# Mutating a minibinder against Cas3''

The target was the CRISPR-associated endonuclease Cas3'' from Claveliimonas bilis, possibly a single domain of it.

Target sequence: MEKYVAHRNEFTGSIQTVKVHCENTAELCRKFSIPELKDFLFVIGLLHDVGKYQESFTKRINGANIRVEHSTCGALAACENYTTGPMALMMEYCIAGHHSGIPDGGFANDSSDMPTLQGRMKRQFEDYSEYKSELFLPELIVFLFNRIRVSKGYEPLI

Starting binder sequence: QLSEEEKARFVKKLDEMEAKLKAAAPKTDDDPLFGFILAAVQLLKQYIERQELPSRDEVREELRQLVKKYREVVEEAAKEEEQ

Computed backbone of the complex, before any changes:
Amino acid sequence: MEKYVAHRNEFTGSIQTVKVHCENTAELCRKFSIPELKDFLFVIGLLHDVGKYQESFTKRINGANIRVEHSTCGALAACENYTTGPMALMMEYCIAGHHSGIPDGGFANDSSDMPTLQGRMKRQFEDYSEYKSELFLPELIVFLFNRIRVSKGYEPLI
Amino acid sequence: QLSEEEKARFVKKLDEMEAKLKAAAPKTDDDPLFGFILAAVQLLKQYIERQELPSRDEVREELRQLVKKYREVVEEAAKEEEQ
Repeated sequence: MEKYVAHRNEFTGSIQTVKVHCENTAELCRKFSIPELKDFLFVIGLLHDVGKYQESFTKRINGANIRVEHSTCGALAACENYTTGPMALMMEYCIAGHHSGIPDGGFANDSSDMPTLQGRMKRQFEDYSEYKSELFLPELIVFLFNRIRVSKGYEPLI
Repeated sequence: QLSEEEKARFVKKLDEMEAKLKAAAPKTDDDPLFGFILAAVQLLKQYIERQELPSRDEVREELRQLVKKYREVVEEAAKEEEQ
């Protein structure tokens, strides 16, 4: 019945689905945000754990003794859906780093085995695209940052 | 470009937001994301004060330092509880 599980309480056995987890986190981000940033922070919370839609993550949560990278999937989803220039990079770093720490940015020619943001964004993952049918991704416009100068030398990952 | 009044208003809003996030973070056992959002809010305050969005390297380094500070505070508190 519950196909995609994000968390299982080891003492009670209760579960939280990936959809509910991502939506609850997004709503907390929106609740604590200011109006100018609420959609930006909502999207960060919404996408942060979409890598848990991978089949291997389901196997892990069901007891398989395996490691499954999932935070980079959220950064890839942010990049795919929200090419908003300078702010996309902040989303990508926050999401990619929420488990293991903020990665080094790296260089465009980094290989996929590098632990840098540039390298990690080149990695291949199992299909996690179910997030597209389960989560509603809002249109994102951050007018506040349109009034701020973009630093010389900025280059978005996409 | 933001006026000084606009900057002060946004910084005040972000200070209030930061306080709410700090009060909520110790009660959310399962979600390390709030620490990263807290660091991002602190960065946004800096960027509003400077009125400049940073380069990729500046975002990476500044965010790493803020997250490191947050992790050190949590780790120190955990050590004190073990005592």

Nothing was measured at the bench: all structures and all changes in binding were model predictions.

## Mutant 1: I37→F

With I37→F in binder helix 2, predicted affinity decreased from that of the starting design, the initial baseline. The isoleucine had rested against target L41, whereas the mutant could not be placed reliably on the target. An aromatic ring may have been too bulky for this spot.

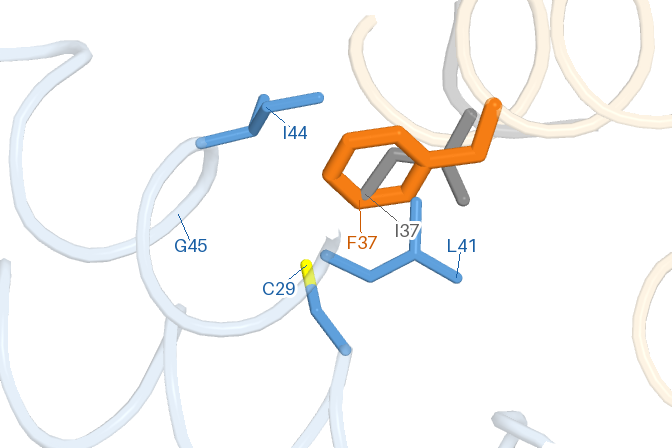
I37→F, with the old side chain in gray, the new one in orange and target C29, L41, I44 and G45 in blue. Here and below, any dashes link polar atoms that lie close in one sampled model; the text goes by what most predictions agree on, which may be fewer bonds.

## Mutant 2: L43→W

L43→W, also in helix 2, decreased predicted affinity. The leucine had lain against target M90. The modelled complex with tryptophan was too uncertain to interpret, so crowding by the large, rigid indole was only a plausible explanation.

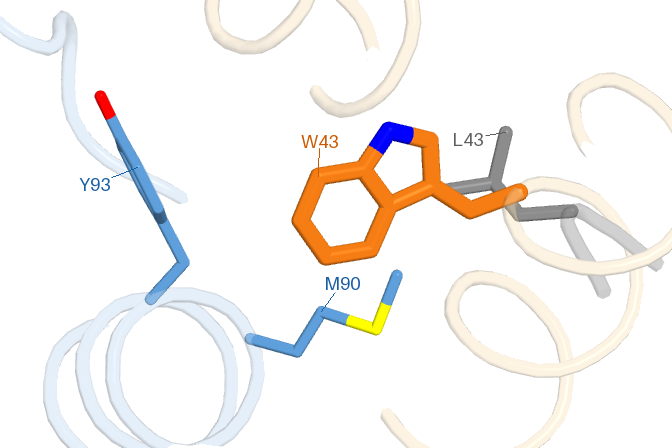
L43→W beside target M90 and Y93.

## Mutant 3: R56→L

Predicted affinity was about the same after R56→L in helix 3. Leucine kept the arginine's contact with target L89 and added Y93, while binder K20 lost touch with target F32. The gain and loss may have offset each other, and the starting design remained the baseline.

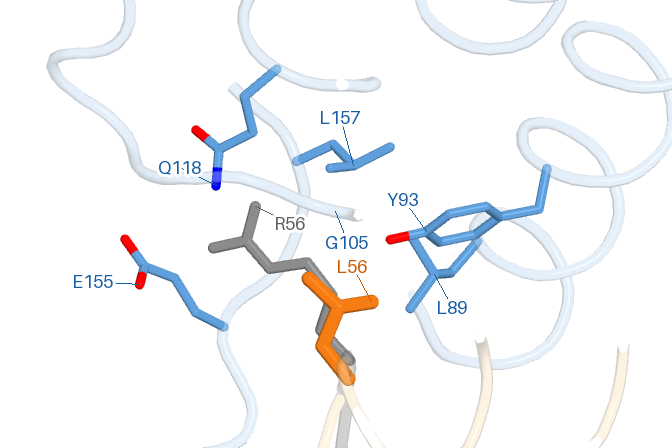
R56→L among target residues including L89, Y93 and G105.

## Mutant 4: K13→R, P32→S and F36→M

Combining K13→R in helix 1 with P32→S and F36→M in helix 2 increased predicted affinity. R13 preserved the lysine's contact with target I34 and its salt bridge to E36. S32, like the proline, only grazed target H98. M36 kept the phenylalanine's contacts with target G97, H98 and I102 but exchanged G101 for C94.

Elsewhere, binder I37 reached target I44, and binder D30 came near the like charge of target D49. Flexible methionine may have fitted better than a ring, but no mutation was isolated. All three entered the baseline.

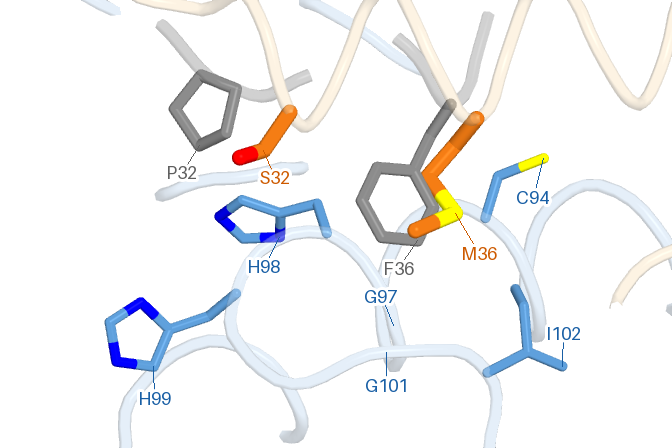
F36→M and P32→S with target C94, G97, H98, H99, G101 and I102.

## Mutant 5: S55→Y

S55→Y, in the loop before helix 3, left predicted affinity essentially unchanged. Serine had only skimmed target S151, G153 and Y154. Tyrosine settled against Y154, but binder L44 and Y47 both lost target M90, perhaps cancelling the benefit. The mutation was not kept.

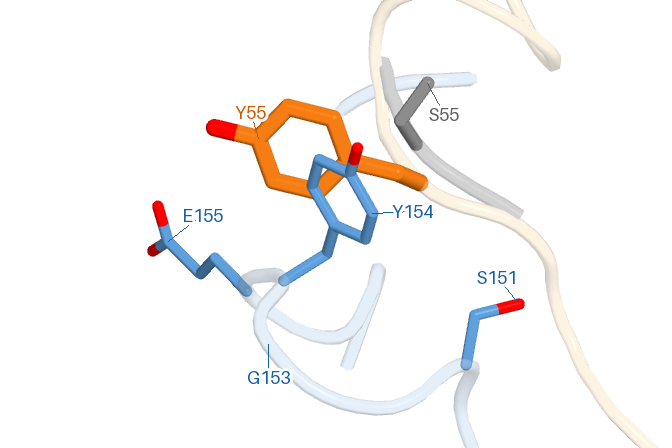
S55→Y near target S151, G153, Y154 and E155.

## Mutant 6: E6→S, A24→V and E52→F

Together, E6→S, A24→V and E52→F made little difference to predicted affinity. In helix 1, S6 gave up the salt bridge to target R147, and V24 met target F32 as alanine had. In the loop after helix 2, F52 lost the glutamate's contact with target R149.

Binder Q1 and L2 also let go of target R147, while binder L33, L44 and R60 gained target I44, M87 and G105, respectively. These changes may have balanced out, and the baseline stood.

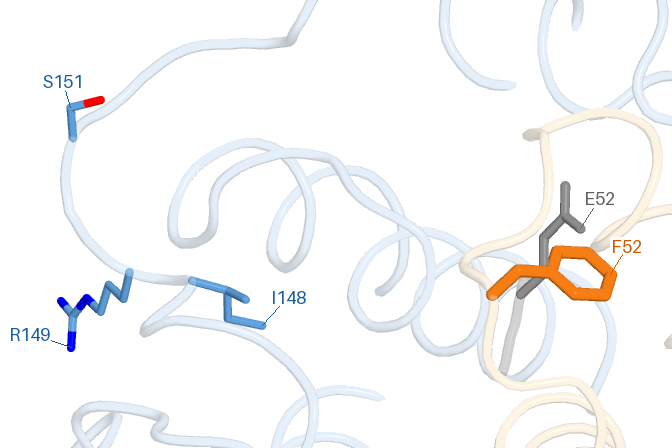
E52→F with target I148, R149 and S151.

## Mutant 7: V67→R

Predicted affinity increased with V67→R in helix 3. Valine had scarcely reached target I102, whereas arginine lay against it, probably helped by its longer aliphatic stem. Binder R56 also gained a salt bridge to target E92, and binder E52 a contact with target S151. Some contacts disappeared, including that of binder R64 with target I102. R67 joined the baseline.

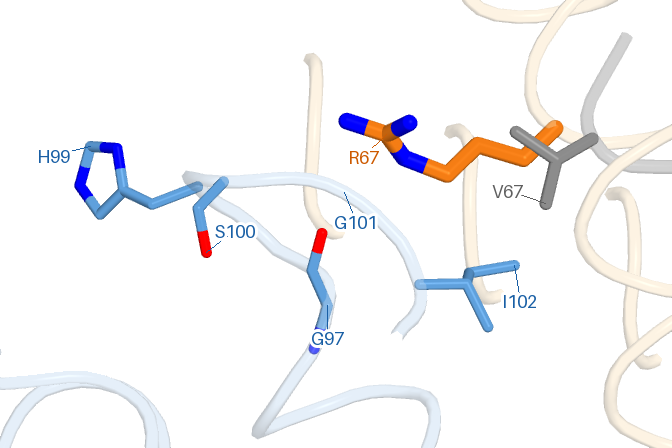
V67→R alongside target G97, H99, S100, G101 and I102.

## Mutant 8: R56→F

R56→F brought a decrease in predicted affinity. Phenylalanine still met target L89 but could not form the salt bridge to E92, and binder E52 lost its own to target R149. Leucine had been tolerated here before the E92 bridge appeared, so either arginine now contributed more or the ring fitted less well.

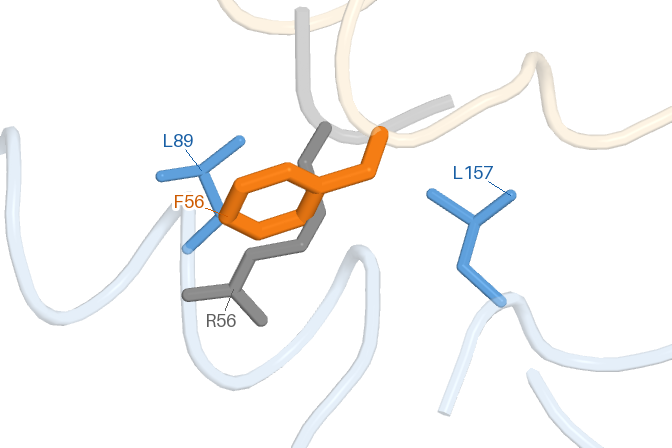
R56→F with target L89 and L157, the old binder overlaid on the new pose.

## Mutant 9: M17→R

After M17→R in helix 1, predicted affinity decreased sharply. Methionine had nestled among target F32, S33, I34 and L41, and no trustworthy arrangement emerged for the mutant. Burying a charge in this largely nonpolar patch was the likely cost.

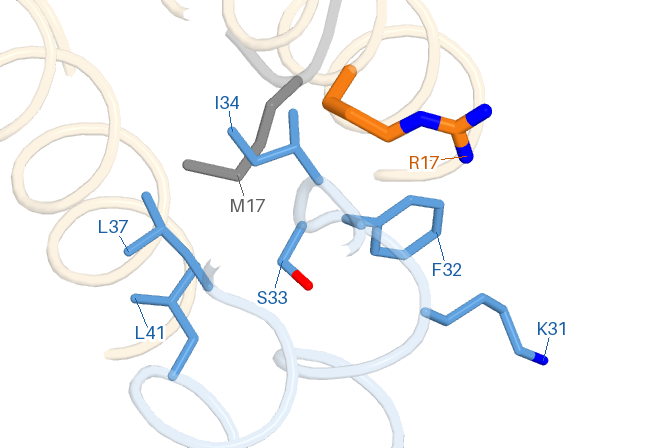
M17→R among target residues including F32, S33, I34 and L41.

## Mutant 10: I37→M, R56→Y and R60→M

A large decrease in predicted affinity followed I37→M, R56→Y and R60→M. M37 traded target L41 and I44 for C29. Y56 lost target L89 and the E92 salt bridge, instead hydrogen-bonding to Y93 and the G105 backbone and touching Y154 and L157. M60 retained the arginine's contacts with target Y93 and G105.

Binder L53 and V59 also lost target F145 and L89, respectively. The new hydrogen bonds apparently did not repay the lost packing and charge pairing, though no single mutation could be blamed.

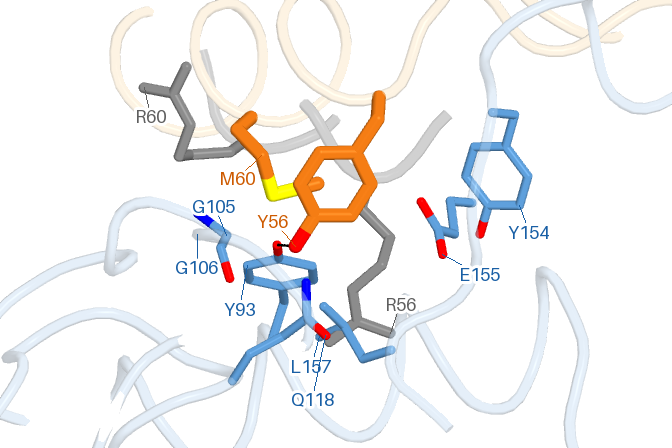
R56→Y and R60→M with target residues including Y93, G105, Y154 and L157.

## Mutant 11: L21→F, L44→D and Q51→V

The combination of L21→F, L44→D and Q51→V greatly decreased predicted affinity. F21 in helix 1 kept target F32 and added C29 and L41. D44 in helix 2 touched target L144 in place of M87 and F145, and loop residue V51 lost the glutamine's faint contacts with target I148 and R149. The binder's N-terminus also disengaged from target L144 and R147. A carboxylate in hydrophobic surroundings was the chief suspect, but it was not tested alone.

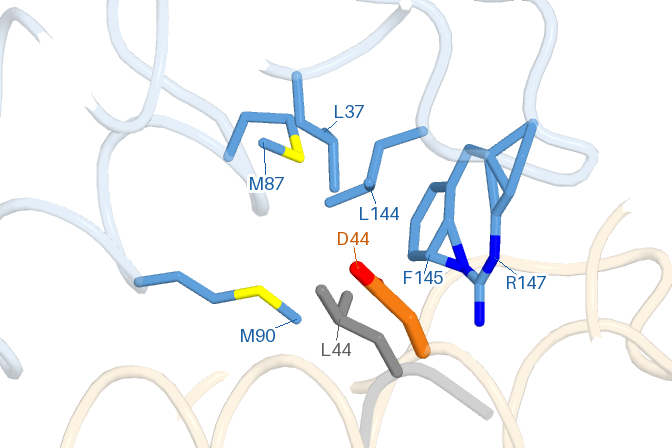
L44→D amid target L37, M87, M90, L144, F145 and R147.

## Mutant 12: L53→A

Predicted affinity decreased with L53→A, in the loop between helices 2 and 3. Leucine had contacted target F145, I148 and V150 while its backbone hydrogen-bonded to those of R149 and S151. Alanine merely brushed target P86. The larger side chain probably anchored the loop so that its backbone could pair with the target's.

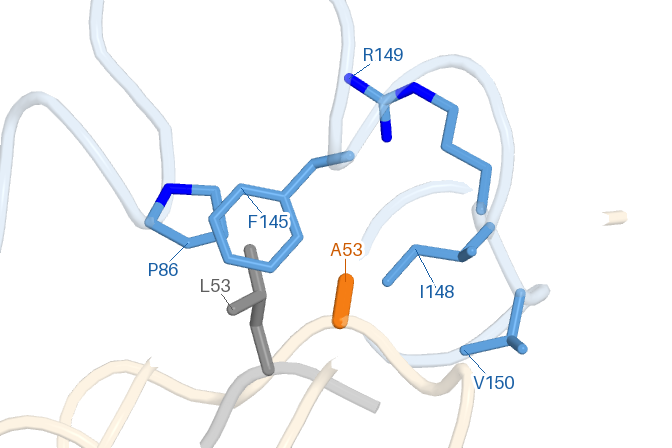
L53→A with target P86, F145, I148, R149 and V150.

## Mutant 13: P54→V

In the same loop, P54→V decreased predicted affinity. Proline had made only glancing contact with target S151, and valine made no lasting contact. The binder shifted, gaining some contacts but losing that of L14 with target I34 and the hydrogen bond from D30 to target H48. Proline's restricted backbone may have held the loop in a useful shape.

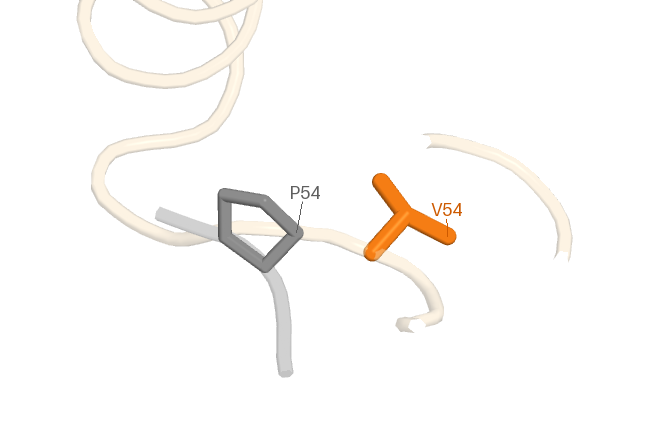
P54→V, with the old binder superimposed on the new pose and no target residue near enough to draw.

## Mutant 14: S32→A

S32→A, early in helix 2, led to a decrease in predicted affinity. Both side chains touched target H98, and the only loss was the distant salt bridge from binder R56 to target E92. The local contacts did not explain the result.

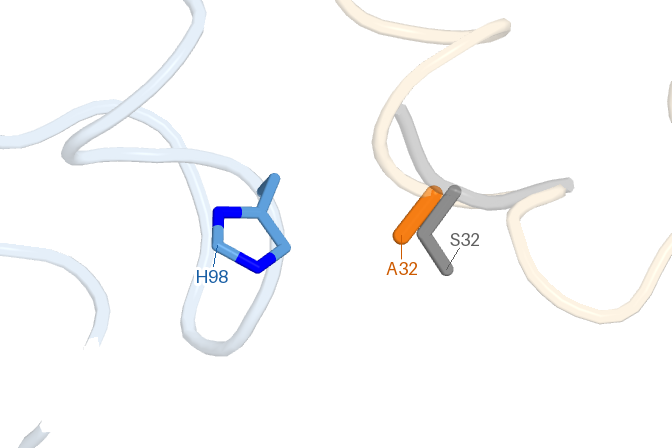
S32→A next to target H98.

## Mutant 15: L2→E

Predicted affinity decreased steeply with L2→E near the binder's N-terminus. Leucine had leaned on target L144 and R147, but glutamate found no stable partner, even with that arginine available. Also lost were the hydrogen bond from binder Q1 to target R147, the contact of binder L44 with target F145 and the salt bridge from binder E52 to target R149. L2 seemed to serve as a hydrophobic anchor for this region.

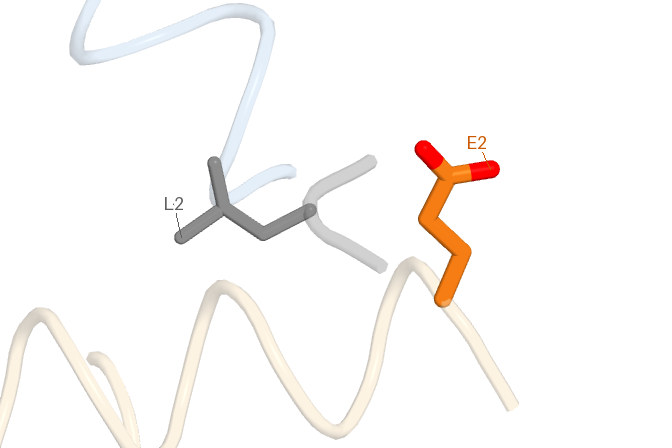
L2→E, with the old binder overlaid on the new pose and no target residue within drawing range.

## Mutant 16: L43→M

L43→M in helix 2 produced a large increase in predicted affinity. Methionine met target M90, as leucine had. Binder A40 gained target M90 too, binder F34 moved from target C29 to F32, and binder Q51 regained a backbone hydrogen bond with target R149. The backbone bond from binder L53 to target S151 was lost, as was the salt bridge from binder R56 to target E92.

An unbranched, flexible chain may have let the helix seat better than either leucine or tryptophan allowed. M43 was carried into the baseline.

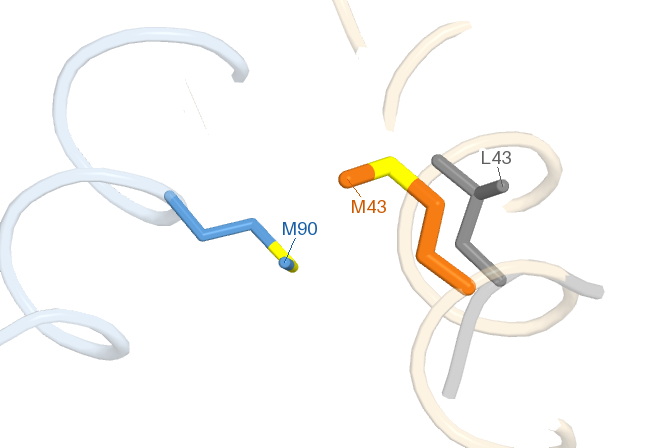
L43→M beside target M90.

## The final design and what the predictions favored

The best design carried K13→R, P32→S, F36→M, L43→M and V67→R, and its predicted affinity was far above that of the start.

Final binder sequence: QLSEEEKARFVKRLDEMEAKLKAAAPKTDDDSLFGMILAAVQMLKQYIERQELPSRDEVREELRQLRKKYREVVEEAAKEEEQ

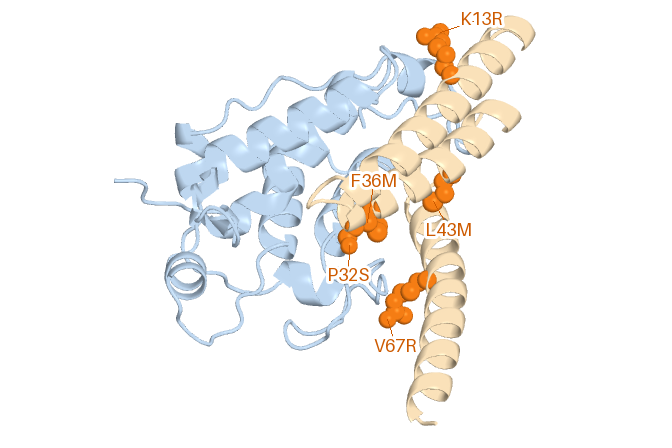
The final complex, with the target pale blue, the binder pale orange and the side chains that differ from the start as orange spheres.

The predictions favored nonpolar binder side chains at the main anchors: L2 against target L144 and R147, M17 against target I34 and L41, I37 against target L41 and I44, and L44 and L53 around target F145. Fit appeared to matter more than bulk, with methionine the best residue tried opposite target M90. Binder M36, lying along target C94, G97 and I102, was favored only as part of a group with R13 and S32.

In helix 3, the predictions preferred a long arginine at binder position 67, reaching target I102. Nothing tried improved on binder R56, although the best design did without its salt bridge. Serine was preferred to alanine at position 32, and proline to valine at 54.

They disfavored charges at binder positions 2 and 17, and probably 44, along with aromatic rings at 37, 43 and 56 and a shortened side chain at 53.